Editing a minibinder against a CoA-binding domain protein

The target is a CoA-binding domain-containing protein from Spumella elongata.

Target sequence: MSKASFFKLPLFAVVGASSERAKFGNKVLRAYQEKSMNALPISKKQTTIEGIPCVDSLSTLSHNLTVETEFPQLQGITNPSMVGVSIITPPAATRAVLEEGALLGYTNFFLQPGTCDAEVEKYIATLKKGNKQMNIIQGCVLVELDVDENK

Starting binder: MVSLEELKKIRDEYEEKLNKYENDEEAFEEFKEFAKKAIEKLKDDFKEVVKSFFNLEEIFLKKLESGIGARVALYIFLYLIDKEIERRKQ

In silico complex, binder last:
């Protein structure tokens, strides 16, 4: 049920997005595109990935949700709880994403295989104690969306 | 920067008040005032354990004043206190 509610969200932010098509950060972004789901990459290093303009951080994204925008991807999306955060990062970076996201008001997170270690698991438990509405899922977006990872 | 002994004293009182709040939502206002003082006192002590890049004091105090997201912020702060204590013992 929590997986189903995640994929019904109106916007997905891909943290750990990559321009390298063999990497899961690229494959996850393309899986959302293949299913005609509204996704954007989070990256400070690149301006576009797979033809989609990047937003440089979850902080910038949350700010953009509070201002009038002509970007179609953000239309009707007014707060971070409407955003599903897909995380494809090493464990050391994963805690930073969860910490920043939770303090900015994001409540929906999808963590790919390889993103969690014991410290991340403890941090997830901390977040869930603090907010019962936290929807934090560990899994594979490609499996859940039935997308062939070898494409 | 507070001493390790003072940090541990703050941690213990913080956890005691958090447990009281956890069992009684009405305890929030008393805990809020303690938490605000703790956040202001410890704002510079967490530089090595905070992984995010925005102003932690500002966001915590804002959440405590509004009440929106205050609970998760309070649990994160205890986690950060524990991580800083752990770091100083190394």
């Amino acid at each position: 049920m929590s997986k189903a509610s995640f994929f019904k969200l109106p916007l997905f932010a891909v943290v750990g997005a990559s321009s390298e098509r063999a990497k899961f950060g690229n494959k996850v972004l393309r899986a959302y595109q293949e299913k005609s789901m509204n996704a954007l990459p989070i990256s400070k290093k690149q301006t576009t990935i797979e033809g989609i303009p990047c937003v440089d951080s979850l902080s910038t994204l949350s700010h953009n949700l509070t201002v009038e925008t002509e970007f179609p991807q953000l239309q009707g999306i007014t707060n971070p709880s409407m955003v599903g955060v897909s995380i494809i990062t090493p464990p050391a970076a994963t805690r930073a994403v969860l910490e920043e996201g939770a303090l900015l008001g994001y409540t929906n997170f999808f963590l790919q295989p390889g993103t969690c270690d014991a410290e991340v698991e403890k941090y997830i438990a901390t977040l869930k104690k603090g907010n019962k509405q936290m929807n934090i899922i560990q899994g594979c977006v490609l499996v859940e969306l039935d997308v062939d990872e070898n494409k | 920067m507070v001493s390790l002994e003072e940090l541990k004293k703050i941690r213990d009182e913080y956890e005691e008040k958090l447990n009281k709040y956890e069992n009684d939502e009405e305890a929030f206002e008393e805990f809020k005032e303690f938490a605000k003082k703790a956040i202001e006192k410890l704002k510079d002590d967490f530089k090595e354990v905070v992984k995010s890049f925005f102003n932690l004091e500002e966001i915590f105090l804002k959440k405590l004043e509004s009440g929106i997201g205050a609970r998760v912020a309070l649990y994160i702060f205890l986690y950060l206190i524990d991580k800083e204590i752990e770091r100083r013992k190394q």

All structures and outcomes here are computed predictions, not assay results.

The first mutant changes binder Phe28 to Tyr, Lys51 to Pro and Val72 to Ile. Phe28 makes no steady contact, Lys51 meets target Arg95, Ala96 and Glu99, and Val72 rests on target Leu127 and Gly130. Does it gain or lose affinity compared with the parent sequence, the best design so far?

Prediction: Neither; affinity is roughly conserved, and the parent stays. Ile72 packs as before but loses a backbone hydrogen bond. Pro51 and its neighbor Ser52 let go of the target, suggesting that this loop's contacts are dispensable.

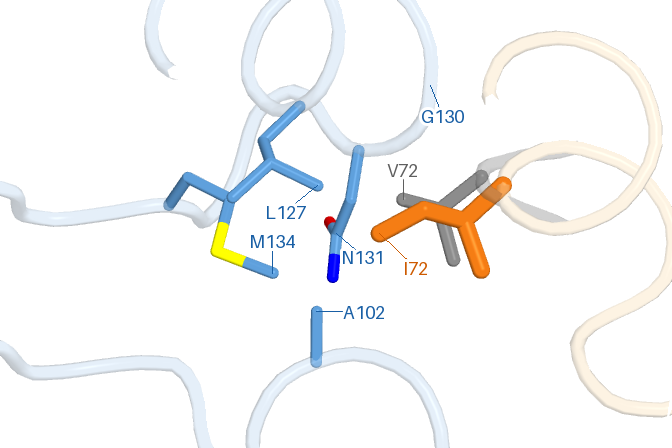
Val72 to Ile near target Leu127 and Gly130, with the old side chain gray, the new one orange and target residues blue. Dashes in these pictures mark polar contacts in a single prediction; the text goes by what most predictions agree on, which may be fewer bonds.

The next mutant has Leu56 to Phe, Ile59 to Leu, Lys63 to Leu and Ile68 to Glu. Leu56 grazes target Leu103, Ile59 and Lys63 pack against it, Lys63 also hydrogen-bonds to its backbone, and Ile68 has no steady contact. Would these edits raise or lower binding?

Prediction: Raise it, most likely, and this becomes the parent sequence. Phe56 and Leu59 both press on Leu103, while Leu63 only brushes it and binder Phe54 and Phe60 leave it. The larger ring at 56 may cover this hydrophobic spot better, though no edit is isolated.

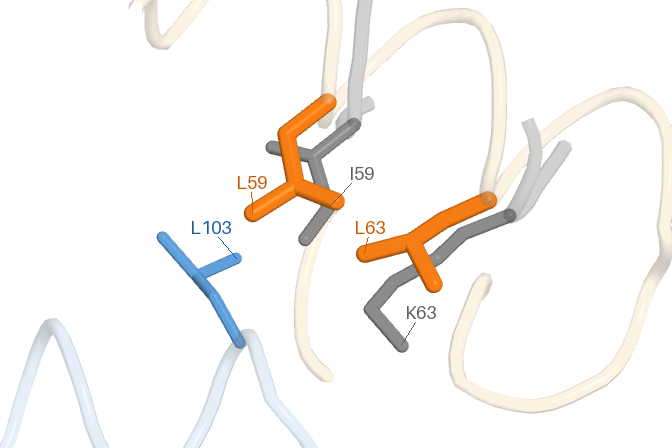
Lys63 to Leu and Ile59 to Leu beside target Leu103.

Suppose Phe54 to Met, Leu63 to Gln and Tyr79 to His were present. Phe54 has no steady contact, Leu63 brushes target Leu103, and Tyr79 lies against target Arg95, Lys122 and Tyr123. Would the binder become poorer?

Prediction: Yes, much poorer, with no reliable placement on the target. The smaller, more polar histidine may fill Tyr79's site badly.

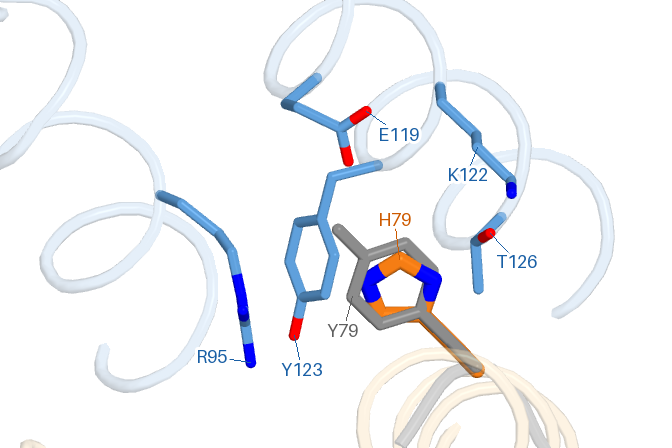
Tyr79 to His, overlaid on the parent's pose, near target Arg95, Lys122 and Tyr123.

Glu57 has no steady partner, and Leu63 scarcely reaches target Leu103. Does a mutant with Glu57 to Lys and Leu63 to Arg gain or lose affinity?

Prediction: It gains affinity and becomes the parent sequence. Arg63 lies along Leu103 and restores the hydrogen bond to its backbone, a plausible benefit of a long side chain with a donor tip. Lys57 stays free. Binder Ile76 picks up target Tyr123, while binder Lys51 loses its contacts.

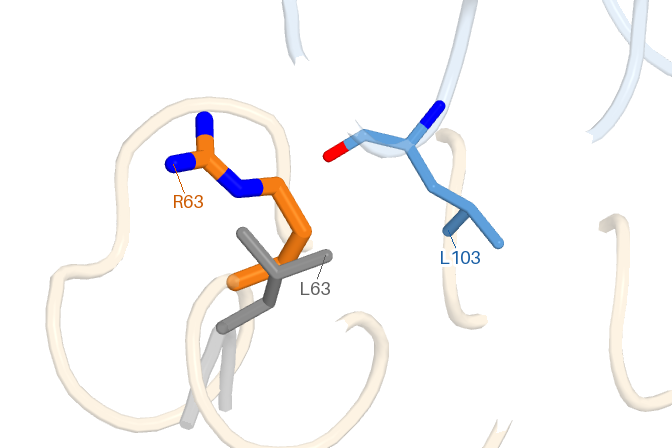
Leu63 to Arg beside target Leu103.

Consider Val50 to Gly, Leu59 to Glu and Arg71 to Gly. Val50 skims target Glu99, Leu59 packs against target Leu103 and Leu104, and Arg71 hydrogen-bonds to the backbone of target Lys129 and Gly130. Would binding rise or fall?

Prediction: Fall sharply, most likely. Glu59 keeps only Leu103, Gly71 loses the hydrogen bonds, Gly50 makes no steady contact, and binder Phe56 leaves Leu103. Placing a charge against two leucines is probably costly.

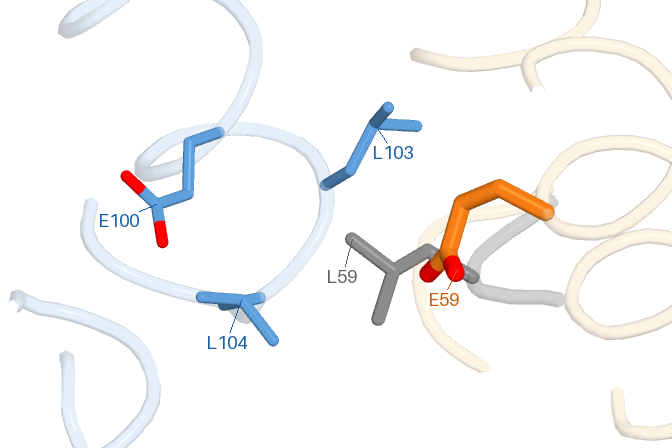
Leu59 to Glu near target Glu100, Leu103 and Leu104.

Suppose the mutant carried Tyr14 to Phe, Glu26 to Ser and Asn55 to Lys. Only Asn55 reaches the target, just touching its Glu100. Would this be a poorer binder?

Prediction: No, a better one, and it becomes the parent sequence. Lys55 packs against Glu100 and forms a salt bridge with it. That charge pairing may help, though the other edits could act through the binder's fold.

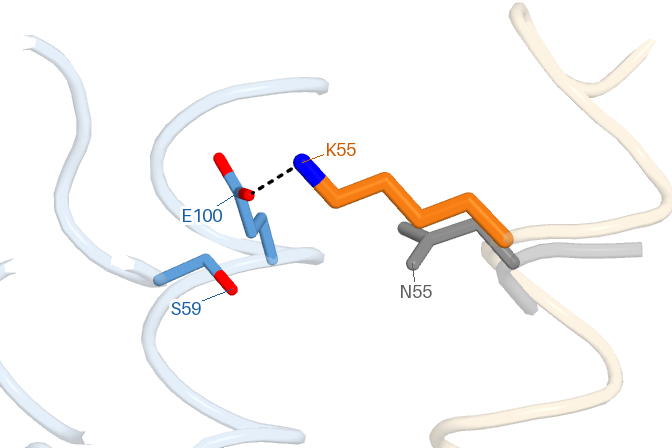
Asn55 to Lys near target Ser59 and Glu100.

Tyr79 nestles among target Arg95, Lys122, Tyr123 and Thr126 and hydrogen-bonds to target Glu119, which also forms a salt bridge with binder Lys83. With Tyr79 to Met and Lys83 to Glu, is affinity gained or lost?

Prediction: It is lost, and the parent stays. Met79 keeps only Tyr123 and Thr126. Glu83 pairs with Arg95 but sits near the like-charged Glu119. Reduced packing and repulsion probably outweigh the new salt bridge.

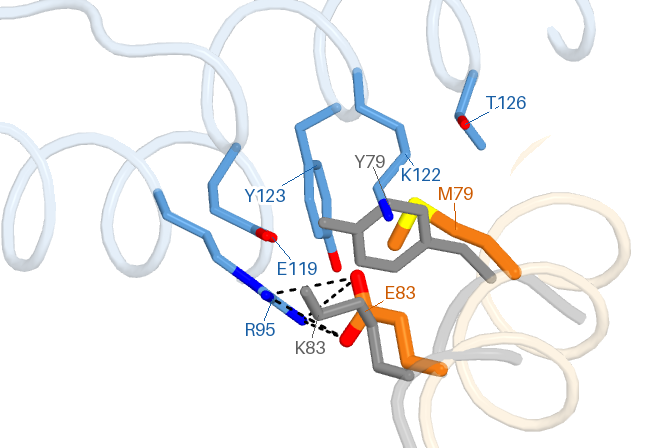
Tyr79 to Met and Lys83 to Glu near target Arg95, Glu119 and Tyr123.

Next come Phe56 to Tyr, Leu80 to Val and Lys83 to Thr. Phe56 rests on target Leu103, Leu80 grazes target Arg95 and Glu99, and Lys83 pairs with target Glu119. Would these raise or lower binding?

Prediction: Lower it greatly, most likely. Tyr56 keeps Leu103 and adds target Glu100, but the shorter Val80 and Thr83 lose touch. The missing salt bridge is one likely cost.

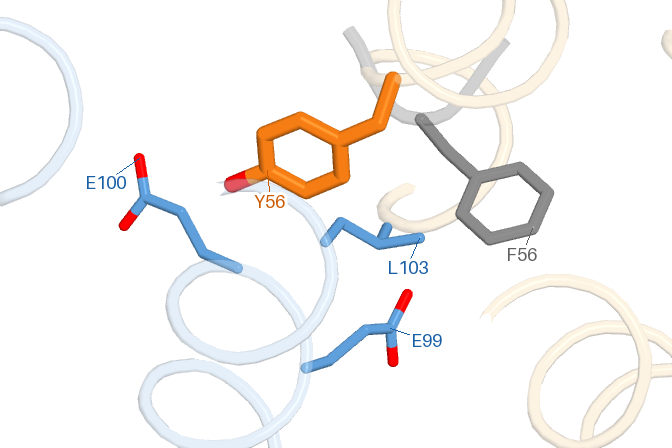
Phe56 to Tyr near target Glu99, Glu100 and Leu103.

Suppose Arg71 to Phe and Tyr75 to His were present. Both old residues lie against target Gly130, and Tyr75 also covers target Lys129. Would the binder become poorer?

Prediction: Yes, far poorer. The new side chains touch the same residues, so the contacts do not explain the drop.

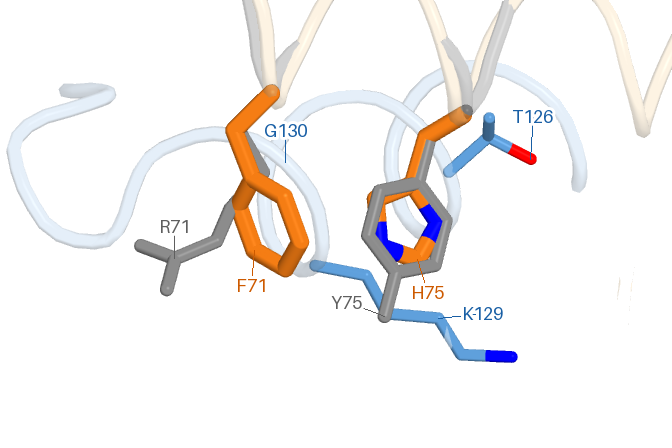
Tyr75 to His and Arg71 to Phe near target Lys129 and Gly130.

Another mutant combines Val49 to Pro, Leu59 to Ala, Ala73 to Lys and Ile76 to Leu. Val49's backbone hydrogen-bonds to target Arg95. The other three border target Leu103, Ala73 only lightly, and Ile76 also meets target Tyr123 and Leu127. Does affinity improve or decline?

Prediction: It declines steeply, and no dependable pose emerges. Shrinking position 59 and putting a bulky charge at 73 may spoil the hydrophobic fit.

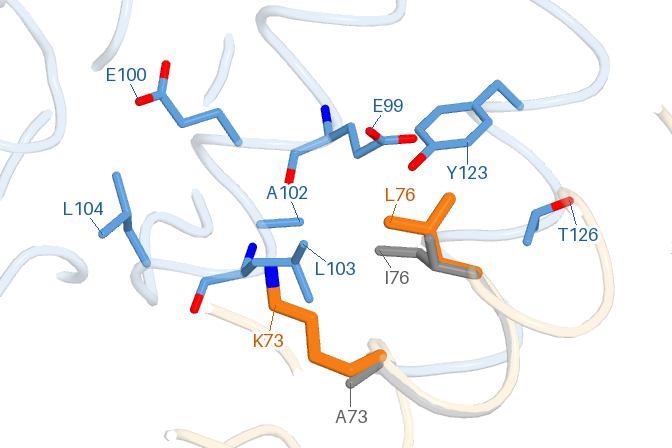
Ile76 to Leu and Ala73 to Lys, overlaid on the parent's pose, near target Leu103 and Tyr123.

Phe31 has no steady contact, Val50 skims target Glu99, and Lys55 pairs with target Glu100. Would Phe31 to Leu, Val50 to Ser and Lys55 to Asn raise or lower binding?

Prediction: Lower it, most likely. None of the new residues holds onto the target. The broken salt bridge may contribute, as may altered packing within the binder.

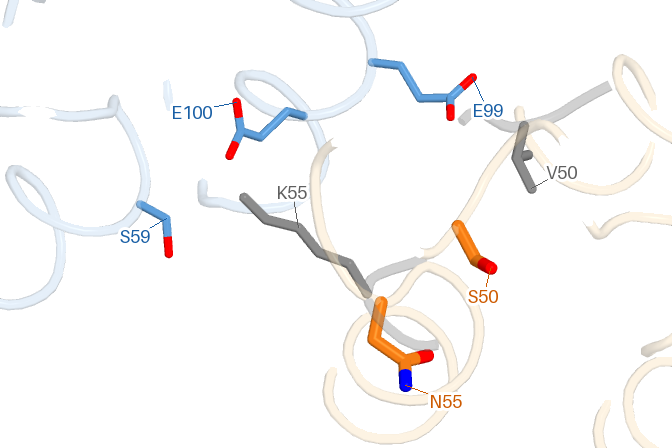
Lys55 to Asn and Val50 to Ser near target Glu99 and Glu100.

Imagine Phe56 to Tyr, Leu59 to Met, Arg63 to Gln and Leu80 to Phe. The first three positions surround target Leu103, while Leu80 grazes target Arg95 and Glu99. Would this mutant bind more poorly?

Prediction: Yes, much more poorly, and its position on the target is uncertain. Changing three partners of Leu103 at once probably disrupts the fit.

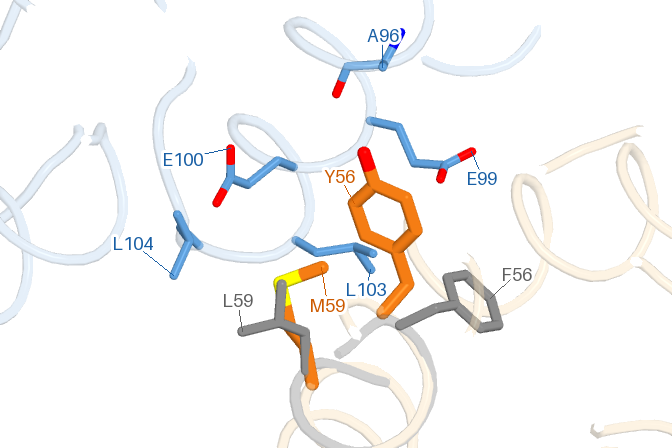
Leu59 to Met and Phe56 to Tyr, overlaid on the parent's pose, near target Leu103 and Leu104.

Lys55 pairs with target Glu100, and Tyr75 covers target Lys129 and Gly130. Does a mutant with Lys55 to Met and Tyr75 to Trp gain or lose affinity?

Prediction: Neither; affinity is about the same, and the parent stays. Trp75 covers the same residues, while Met55 gives up Glu100. Either the salt bridge matters little or the larger ring makes up for it.

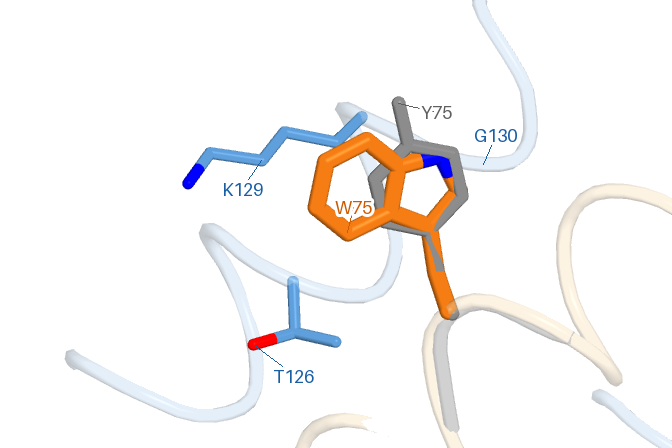
Tyr75 to Trp near target Thr126, Lys129 and Gly130.

Take Val49 to Asn, Phe53 to Tyr, Leu61 to Lys and Tyr75 to His. Val49 hydrogen-bonds to target Arg95, Tyr75 covers target Lys129 and Gly130, and the other two lack steady contacts. Would binding go up or down?

Prediction: Far down, most likely. The binder shifts, bringing His75 to target Pro113 and Gly114 and breaking the hydrogen bonds of positions 49 and 63. Both His75 mutants fare badly, hinting that this site prefers a larger, less polar ring.

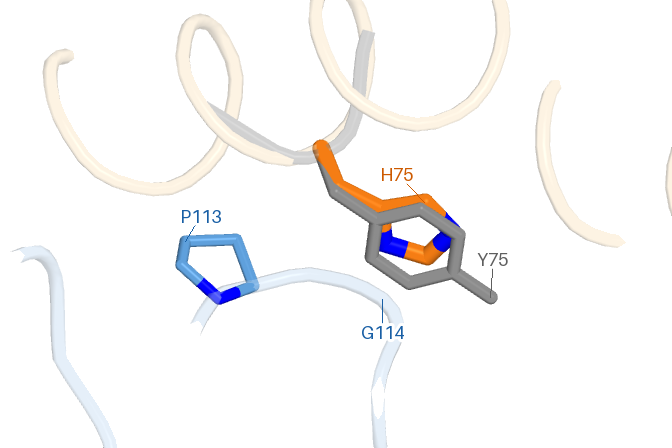
Tyr75 to His near target Pro113 and Gly114, with the parent overlaid on the mutant's pose.

Suppose Arg63 to Val, Tyr75 to Phe and Tyr79 to Arg were present. Arg63 holds target Leu103, Tyr75 covers target Lys129 and Gly130, and Tyr79 sits between target Arg95 and Lys122. Would the binder become poorer?

Prediction: Yes, far poorer, with no trustworthy pose. Valine's side chain cannot hydrogen-bond, and Arg79 may be repelled by its positive neighbors.

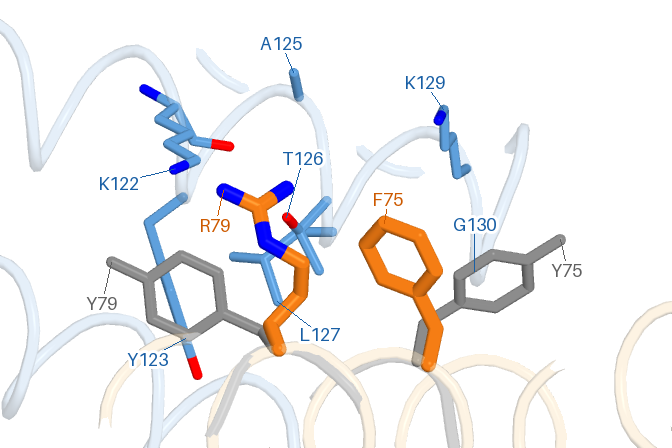
Tyr79 to Arg and Tyr75 to Phe, overlaid on the parent's pose, near target Lys122, Tyr123 and Lys129.

Now consider Phe56 to Ser, Arg63 to Glu, Arg71 to Gln and Tyr79 to Trp. Phe56 and Arg63 contact target Leu103, Arg71 meets target Gly130, and Tyr79 packs beside target Tyr123. Is affinity gained or lost?

Prediction: Much is lost, and no convincing complex forms. Serine probably leaves Leu103 less covered, and glutamate cannot donate a hydrogen bond to its backbone.

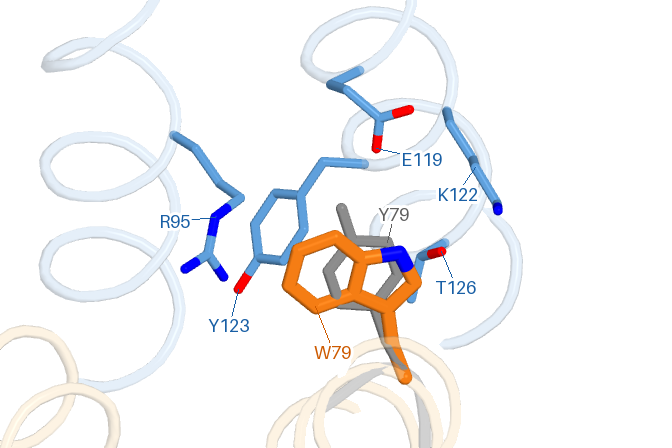
Tyr79 to Trp, overlaid on the parent's pose, near target Arg95, Glu119 and Tyr123.

Arg63 hydrogen-bonds to the backbone of target Leu103, and Tyr79 to target Glu119. Would Arg63 to Tyr and Tyr79 to Phe raise or lower binding?

Prediction: Lower it greatly, most likely. Tyr63 keeps Leu103 and adds a backbone bond with target Gly105. Phe79 packs as before but lacks the hydroxyl that reaches Glu119. That loss is a plausible cause, though Tyr63 may share the blame.

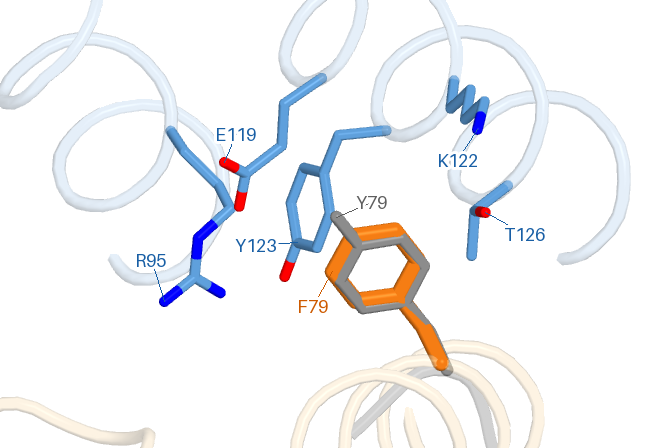
Tyr79 to Phe near target Arg95, Glu119 and Tyr123.

The best design carries Tyr14 to Phe, Glu26 to Ser, Asn55 to Lys, Leu56 to Phe, Glu57 to Lys, Ile59 to Leu, Lys63 to Arg and Ile68 to Glu. It is predicted to bind far better than the start, with a confidently modelled interface.

Final binder: MVSLEELKKIRDEFEEKLNKYENDESAFEEFKEFAKKAIEKLKDDFKEVVKSFFKFKELFLKRLESGEGARVALYIFLYLIDKEIERRKQ

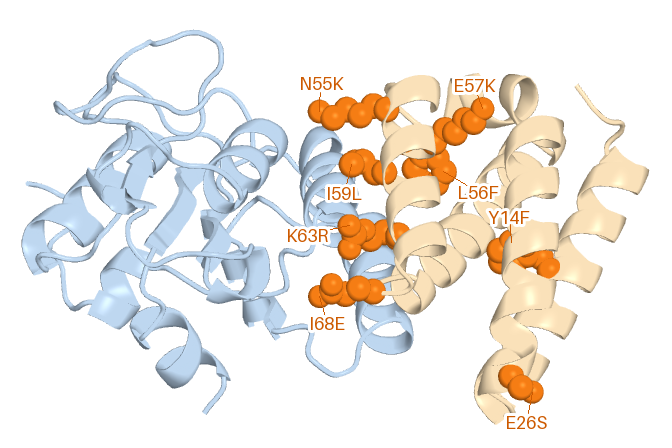
The final complex, with the target pale blue, the binder pale orange and the changed side chains as orange spheres.

The predictions favor hydrophobic cover for target Leu103, supplied by binder Phe56, Leu59 and Ile76, with Arg63 reaching its backbone. They favor binder Tyr79 and Lys83 facing target Glu119: every mutant replacing either fares worse, although always alongside other edits. Near target Lys129 and Gly130, they favor keeping binder Arg71 and Val72, with tyrosine or tryptophan at 75. Binder Lys55 suits target Glu100 but appears replaceable. They disfavor small or charged side chains at binder positions 56 and 59, histidine at 75, and a negative charge facing target Glu119.